Interviewer: The target is a bacterial DUF1330 domain-containing protein: MASGYWVMTFRSVSDQTGVDRYAAVAGPVIRAHGGRVLAAGLPSFSYEAGTMQRVAIVEFSNLEAADAAYRSPEYQAAVQYLVGAAERDVRIVEGT

The starting antibody Fv is: VH: QVQLVQSGAEVKKPGASVKVSCKGSGYTFRKYIIHWVRQAPGQRLEWIGEIIPRSGLTKYNQKFKGRVTLTVDISASTAYMELSSLRSEDTAVYYCARLASYGELVFLDIWGQGTLVTVSS VL: DVVMTQSPLSLPVTPGEPASISCRSSQSLENWDGRNVLNWYLQKPGQSPQLLIYGASNRASGVPDRFSGSGSGTDFTLKISRVEAEDVGVYYCMQIAGVSPTFGQGTKVEIK

A model of the two together, with the target as the first chain:
């Protein structure tokens, strides 16, 4: 069964305190849902419409698991810290 | 010098409200989440809630649902905790503390001196 | 809520001897990068809590190197290699990995 992936990029950050609190809650939630972080951090390089804001790529056992983790009450509680603090582009895609 | 200075001790009757202030100095107040923690006599530390100064976003311990309100006045660099419908078991020292971070690790690095709230008939 | 359980709750010590305090959490505190959102505080008599260890193993600024933290996931330990009289107080572990941070019961360290 093909893996499912979160591809998360920050577009802008207006309040870093919200992002920090989000990260403290979101990390354990992601792990509890079977997520494995393949990459995370500030870009070393950014091209075209890319920003120099934080990026994360998270692997899940399959696409359904990835979507369920994102929609889970626990993860959405973490996302609340980003309201008014950051803008993200979050895409969930099936692996090859 | 970074510090949080709290308002003085309060004596209240059951059913009243109390509002504790927490003034930050020596740092950019709006850049740190403020947490509130209390300690009843002989008891463990107990988290009350947090407030993000810039957005006003609050989260509360469900134990206090409906009785606690956290606010900030950014221009005065001051956070406030109001606790209503006081009971004798609310007698405690109330602390404010700021949340610092290093990478994605977070911790309460600076604490206020504490405010004793005594609830007695 | 994540339950934090400390052991022992009372720890009488002789100065110069080592001390060890255990903290267990009801859920893993491990962040995505393997670091743990677990902190240790000391509350000396009559004082506010002060940060000792953050991220399970990092000493806060000004904390003597006789203090060390270890552990991961659900099982954490604070060690004092040689207890001094100034180390008297109540030690708390704290998780802040959840939306509702919680503290352990506290371990009272006192000179016997």
């Amino acid at each position: 069964m093909a893996s499912g992936y979160w591809v998360m990029t920050f577009r802008s950050v207006s309040d870093q305190t919200g992002v920090d609190r989000y990260a403290a809650v979101a990390g354990p939630v992601i792990r509890a849902h079977g997520g494995r972080v393949l990459a995370a951090g500030l870009p070393s390089f950014s091209y075209e419409a890319g920003t120099m804001q934080r990026v994360a790529i998270v692997e899940f056992s399959n696409l359904e698991a990835a979507d369920a983790a994102y929609r889970s009450p626990e993860y959405q509680a973490a996302v609340q810290y980003l309201v008014g603090a950051a803008e993200r582009d979050v895409r969930i895609v099936e692996g090859t | 010098q970074v510090q949080l200075v709290q308002s003085g001790a309060e004596v209240k009757k059951p059913g009243a409200s109390v509002k504790v202030s927490c003034k930050g100095s020596g740092y950019t107040f709006r850049k740190y989440i403020i947490h509130w923690v209390r300690q009843a006599p002989g008891q463990r530390l107990e988290w009350i809630g947090e407030i993000i100064p810039r957005s006003g976003l609050t989260k509360y311990n469900q134990k206090f649902k409906g009785r606690v309100t956290l606010t900030v006045d950014i221009s005065a660099s001051t956070a406030y905790m109001e606790l209503s419908s006081l009971r004798s078991e609310d007698t405690a020292v109330y602390y404010c503390a700021r949340l610092a971070s290093y990478g994605e690790l977070v911790f309460l690095d600076i604490w206020g001196q504490g405010t004793l709230v005594t609830v007695s008939s | 809520d994540v339950v934090m359980t400390q052991s022992p709750l009372s720890l009488p010590v002789t100065p110069g001897e080592p001390a060890s305090i255990s903290c267990r959490s009801s859920q893993s505190l491990e962040n995505w990068d393997g670091r743990n959102v677990l902190n240790w505080y000391l509350q000396k008599p009559g004082q506010s809590p002060q940060l000792l260890i953050y991220g399970a193993s990092n000493r806060a600024s000004g904390v003597p190197d006789r203090f060390s933290g270890s552990g991961s996931g659900t099982d954490f330990t604070l060690k004092i290699s040689r207890v001094e009289a100034e180390d008297v107080g109540v030690y708390y572990c704290m998780q802040i990995a959840g939306v509702s941070p919680t503290f352990g019961q506290g371990t009272k360290v006192e000179i016997k």

Designer: All structures and outcomes here come from computation, not experiment.

Interviewer: Take H:I33R with H:R54D, numbering sequentially along each chain, with H: for heavy, L: for light and no prefix for the target. Does the binder attach better?

Designer: No, it is predicted to attach far less well. In the parent sequence, H:I33 in CDR-H1 rests against T17 and R21, while H:R54 in CDR-H2 touches D15 and hydrogen-bonds to the S14 backbone. The variant has no reliable pose, and this pair alone cannot tell us which edit is responsible. Neither is kept.

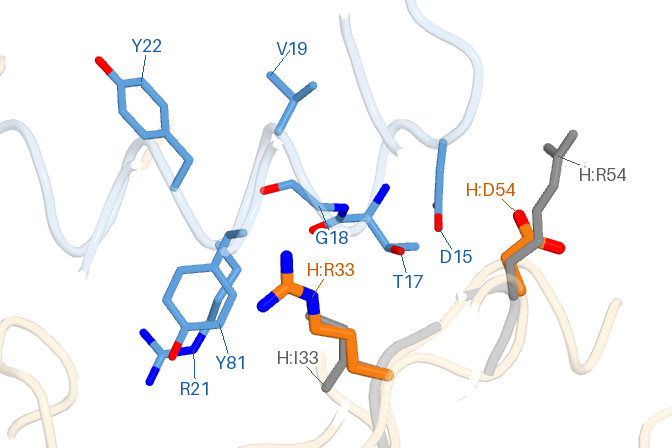
H:I33R and H:R54D are laid onto the earlier pose, with old side chains gray, new ones orange and target residues, including D15, T17 and R21, blue. The close-ups each come from a single predicted structure, whose polar contacts are dashed; the description keeps to bonds found in a majority of the models.

Interviewer: How does H:I33R alone compare with the parent sequence?

Designer: It is predicted to bind far more weakly, again without a trustworthy pose. Arginine is longer than isoleucine and positively charged, so it may crowd T17 and R21 or repel the latter. This edit is damaging by itself, which leaves the effect of H:R54D unknown. The parent sequence stands.

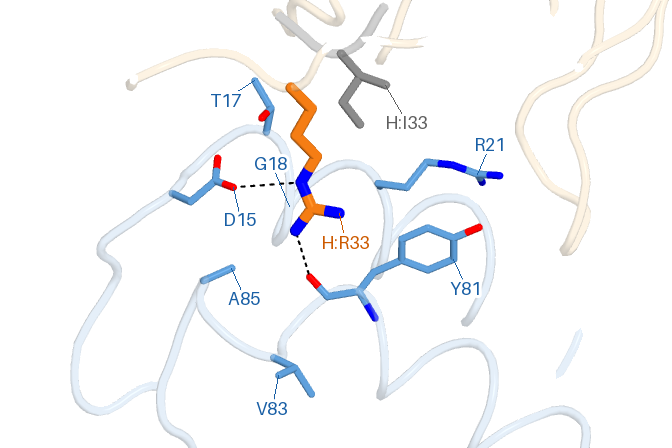
H:I33R is shown with target residues including T17, R21 and Y81.

Interviewer: Do H:H35D and L:V37K make the binder stick better?

Designer: No, predicted binding stays roughly where it was. H:H35 only grazes R21, and the aspartate finds no steady partner. L:K37 reaches A24 more fully than the valine does. Elsewhere, added packing on Q80, Y81 and the target's R54 may offset lost packing on R31 and a lost hydrogen bond to R21. Neither edit carries forward.

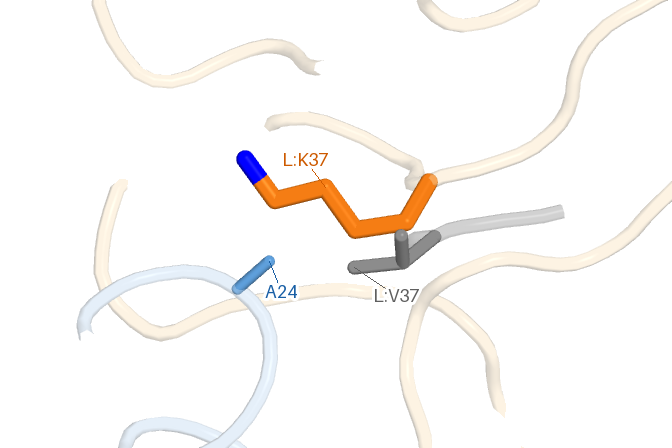
L:V37K is shown beside target A24.

Interviewer: Does the design with L:G34D and L:G98S bind less well than the parent sequence?

Designer: No, it is predicted to bind far better. L:G34 in CDR-L1 has no stable contact, whereas the aspartate forms a salt bridge with R31 on a target helix. In CDR-L3, L:S98 retains the glycine's backbone hydrogen bond to R21, while L:I96 gains packing on R21, and L:V99 on A77 and Y81. Charge pairing and a less flexible loop could both help, but their shares cannot be separated. This becomes the parent sequence.

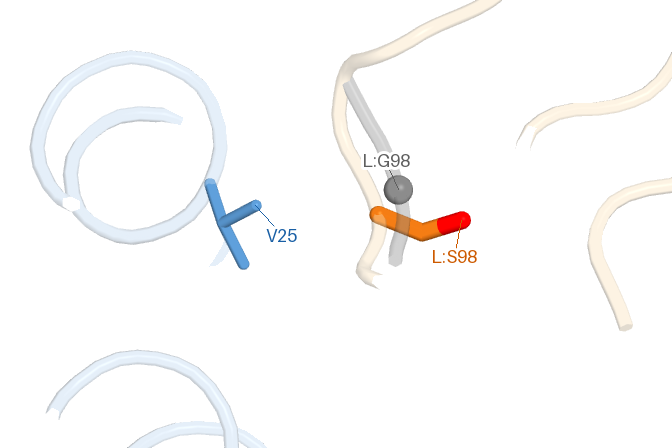
L:G98S is shown with target V25.

Interviewer: Judge H:S55R with L:L29K: does binding drop?

Designer: Yes, computed binding drops sharply, although both positions go from marginal contacts to substantial ones. H:R55 forms a salt bridge with D15, hydrogen-bonds to the Y81 and V83 backbones and lies against G84 and A85, while L:K29 meets A32. However, H:E104 loses A23 and its salt bridge with the target's R54, and H:K59 loses packing on Q80. The new contacts may come at the expense of the overall fit. Both edits are discarded.

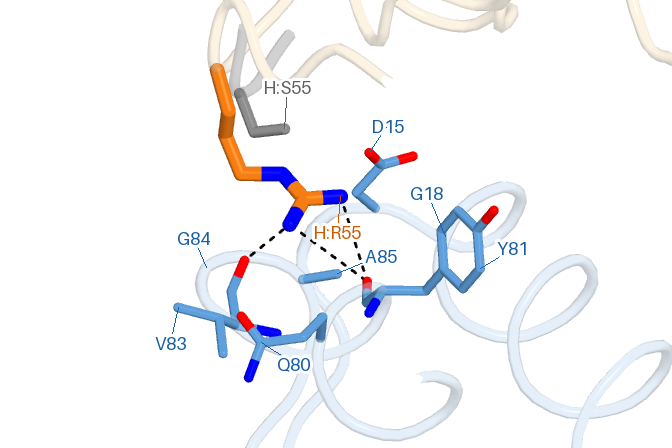
H:S55R is shown with target residues including D15, Y81, V83, G84 and A85.

Interviewer: After L:W32L, does the binder attach better?

Designer: Yes, it is predicted to attach better. The tryptophan lies against the target's G27 and V37. Leucine keeps G27 and adds A23, both through packing and through a hydrogen bond between the two backbones. The smaller hydrophobic side chain plausibly lets CDR-L1 settle closer to the helix. Elsewhere, contacts with R31, Q80 and Y81 appear, while some heavy-chain packing on R21, A23 and A24 goes. The edit joins the parent sequence.

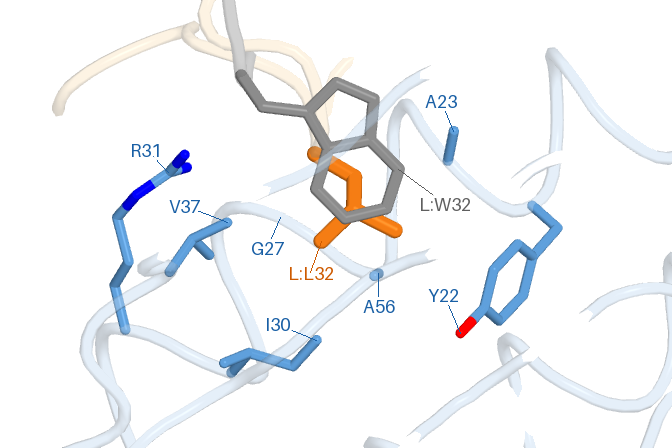
L:W32L is shown with the old binder laid onto the new pose, near target A23, G27 and V37.

Interviewer: Describe how the design with H:I33D and L:E30Q binds.

Designer: In the prediction, it binds much as the parent sequence does. H:D33 gives up the isoleucine's packing on R21 and puts a negative charge near D15, with little apparent cost. L:Q30 keeps the hydrogen bond to R31, which involves backbone and so may not need the glutamate's charge. Neither edit is adopted.

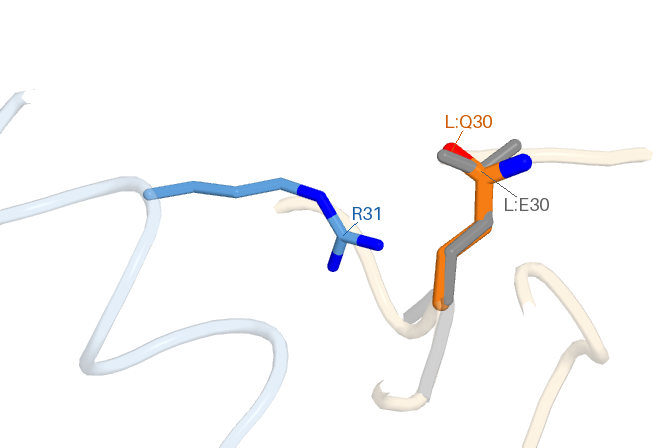
L:E30Q is shown beside target R31.

Interviewer: Do H:K59V and L:V37Y improve the binder's grip?

Designer: No, they make predicted binding much worse. H:K59 hydrogen-bonds to Q80 and the A77 backbone and leans on Y81. Valine, short and nonpolar, keeps only the Y81 contact. L:Y37 still meets A24, but its bulk may displace CDR-L1: L:L32 trades its backbone bond with A23 for packing on I30 and R31, and L:E30 loses its bond to R31. Either edit could be responsible, and both are left behind.

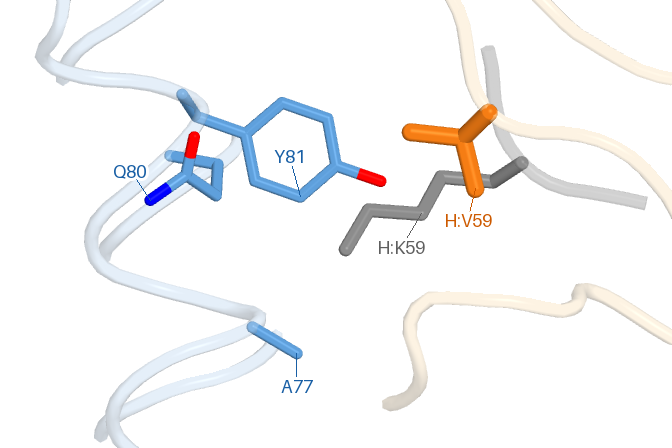
H:K59V is shown with target A77, Q80 and Y81.

Interviewer: With L:E30L and L:D33Y, does the design bind less well?

Designer: No, it is expected to bind better. L:L30 preserves the backbone hydrogen bond to R31. L:Y33 exchanges the aspartate's salt bridge with the target's R54 for packing against that arginine, A23, A40 and G41. H:E104 also gains packing on the arginine, while CDR-L1 sheds contacts with A24 and G27. An aromatic ring may suit this patch of small residues, though the tyrosine is not tested alone. Both edits enter the parent sequence.

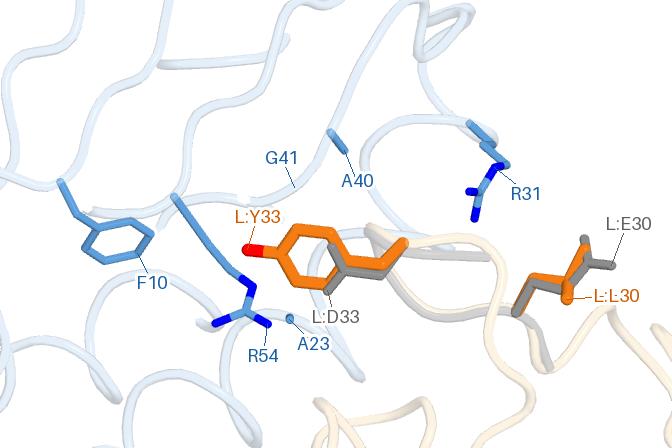
L:D33Y and L:E30L are shown with target residues including A23, R31, A40, G41 and R54.

Interviewer: Judge L:L30I with L:L32I: does binding fall?

Designer: No, modelled binding holds about steady. The isoleucines preserve the leucines' backbone hydrogen bonds to R31 and A23, and L:I32 touches I30 as well as A23. R31 loses its hydrogen bond with L:N31 and its salt bridge with L:D34, and the contacts do not explain why that costs so little. The leucines stay.

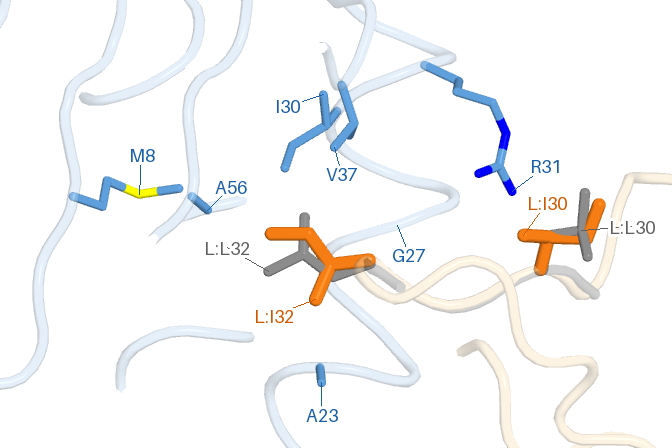
L:L32I and L:L30I are shown with target residues including A23, G27, I30 and R31.

Interviewer: Does the binder attach better after H:I33N and H:E104N?

Designer: No, it is predicted to attach about as before. H:N33 has no lasting contact to replace the packing on T17 and R21. In CDR-H3, H:N104 swaps the glutamate's salt bridge and packing with the target's R54 for a hydrogen bond, suggesting that a neutral polar partner can serve there. The parent sequence is unchanged.

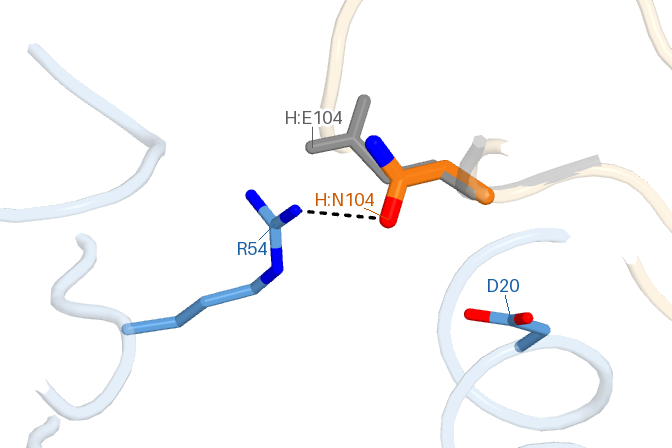
H:E104N is shown with target D20 and R54.

Interviewer: How does L:S28M bind compared with the parent sequence?

Designer: Its computed binding is about the same. Serine and methionine both merely brush P28, so the longer side chain seems to find little to hold. A new contact elsewhere, between H:L99 and R21, brings no clear benefit. The serine stays.

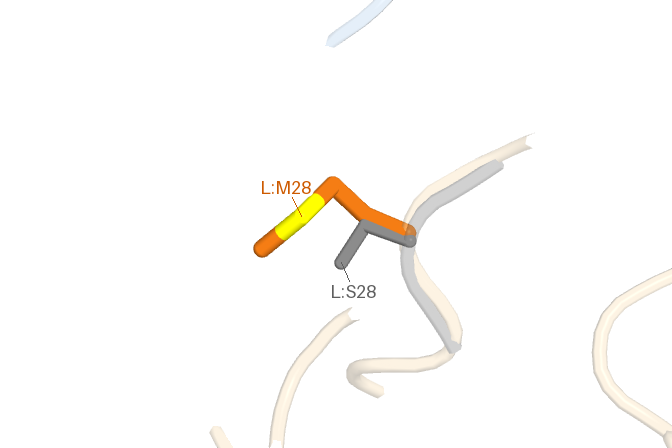
L:S28M is shown with no target residue close enough to be drawn.

Interviewer: Do H:Y102H and L:I96P make it stick better?

Designer: No, predicted binding hardly moves. Either ring at H:102 only skims D20. L:P96 loses the isoleucine's packing on R21 but keeps the backbone hydrogen bond, consistent with proline still offering a carbonyl. H:L99 picks up packing on R21, perhaps compensating, while H:S101 lets go of T17. Neither edit is retained.

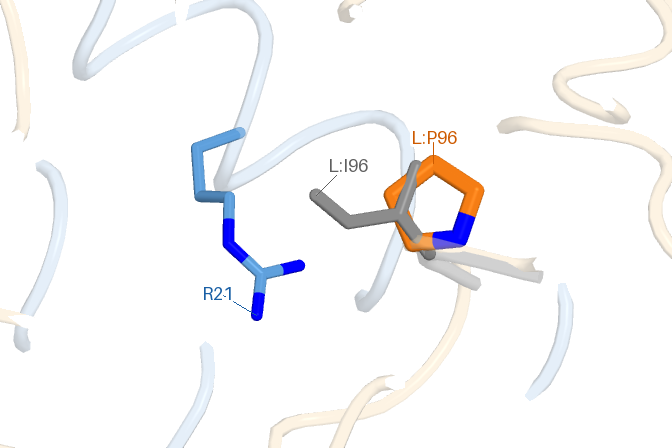
L:I96P is shown beside target R21.

Interviewer: Does the design with H:L105H and H:V106F bind less well?

Designer: Yes, far less well in the prediction. H:L105 has only a glancing contact with D20, and histidine has no consistent one. H:F106 keeps the valine's contact with D20 and adds A24, but H:S101 loses its hydrogen bond to T17 and its packing on T17 and D20. The larger ring might push CDR-H3 out of place, although the histidine could also matter. The previous design tolerates losing those T17 contacts, so that alone is an unlikely explanation. Both edits are dropped.

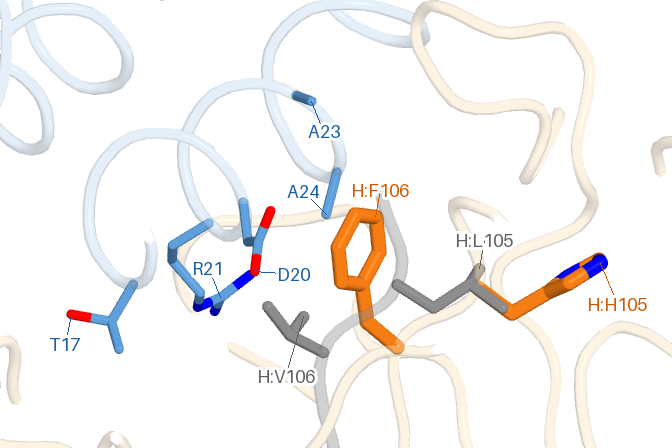
H:V106F and H:L105H are shown with target T17, D20, R21, A23 and A24.

Interviewer: Judge H:I33D alone: does binding drop?

Designer: No, it is predicted to hold roughly steady, even though aspartate loses the packing on T17 and R21 and sits near the like-charged D15. With asparagine also tolerated, arginine's trouble here is probably its length or positive charge rather than the missing isoleucine. The edit is not kept.

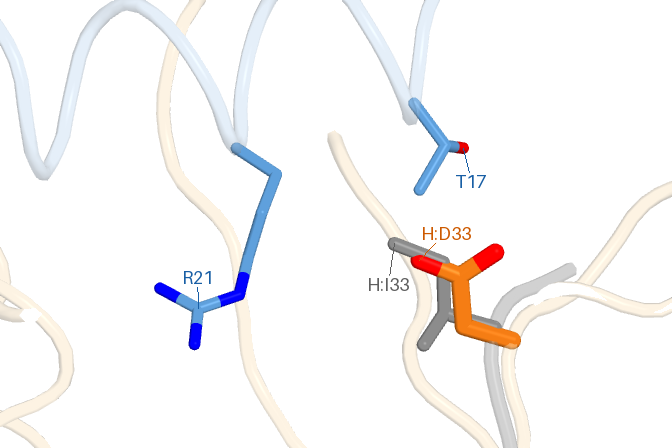
H:I33D is shown with target T17 and R21.

Interviewer: Which design is best overall?

Designer: The one carrying L:E30L, L:W32L, L:D33Y, L:G34D and L:G98S. It has a confidently modelled interface and is predicted to bind far better than the start: VH: QVQLVQSGAEVKKPGASVKVSCKGSGYTFRKYIIHWVRQAPGQRLEWIGEIIPRSGLTKYNQKFKGRVTLTVDISASTAYMELSSLRSEDTAVYYCARLASYGELVFLDIWGQGTLVTVSS VL: DVVMTQSPLSLPVTPGEPASISCRSSQSLLNLYDRNVLNWYLQKPGQSPQLLIYGASNRASGVPDRFSGSGSGTDFTLKISRVEAEDVGVYYCMQIASVSPTFGQGTKVEIK

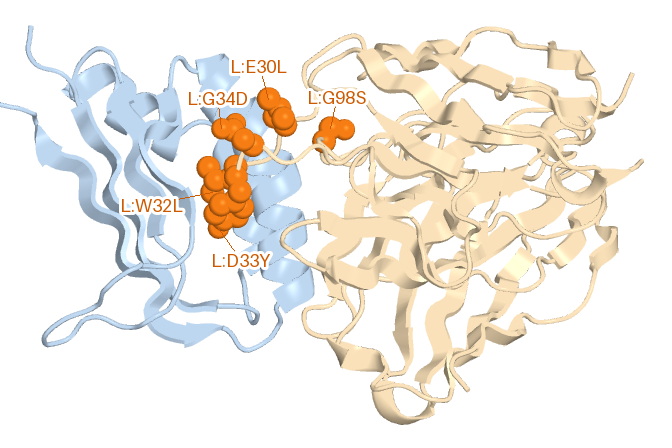
The whole final complex is shown with the target pale blue, the binder pale orange and side chains that differ from the start as orange spheres.

Interviewer: What does this target want from a binder?

Designer: The predictions favor a close fit along its helices. R21 is held by the acidic H:E50 and backbone hydrogen bonds from L:I96 and L:S98. Q80 and Y81 take hydrophobic packing from H:L57 and H:I52, respectively, and both meet the long, hydrogen-bonding H:K59. The small, polar H:S101 bonds to T17 and D20, and the target's R54 accepts an acid or an amide at H:104.

In CDR-L1, they favor a medium-sized aliphatic residue at L:32, with its backbone bonded to A23. The preferred design also has an aromatic L:33 against A40 and G41 and an acidic L:34 facing R31, though each arrives with a second edit and that salt bridge appears dispensable.

They argue against arginine at H:33 and against three pairs: H:S55R with L:L29K, H:K59V with L:V37Y, and H:L105H with H:V106F. Each pair introduces a larger side chain and gains some contacts while losing established ones, so avoid added bulk that disturbs the existing fit.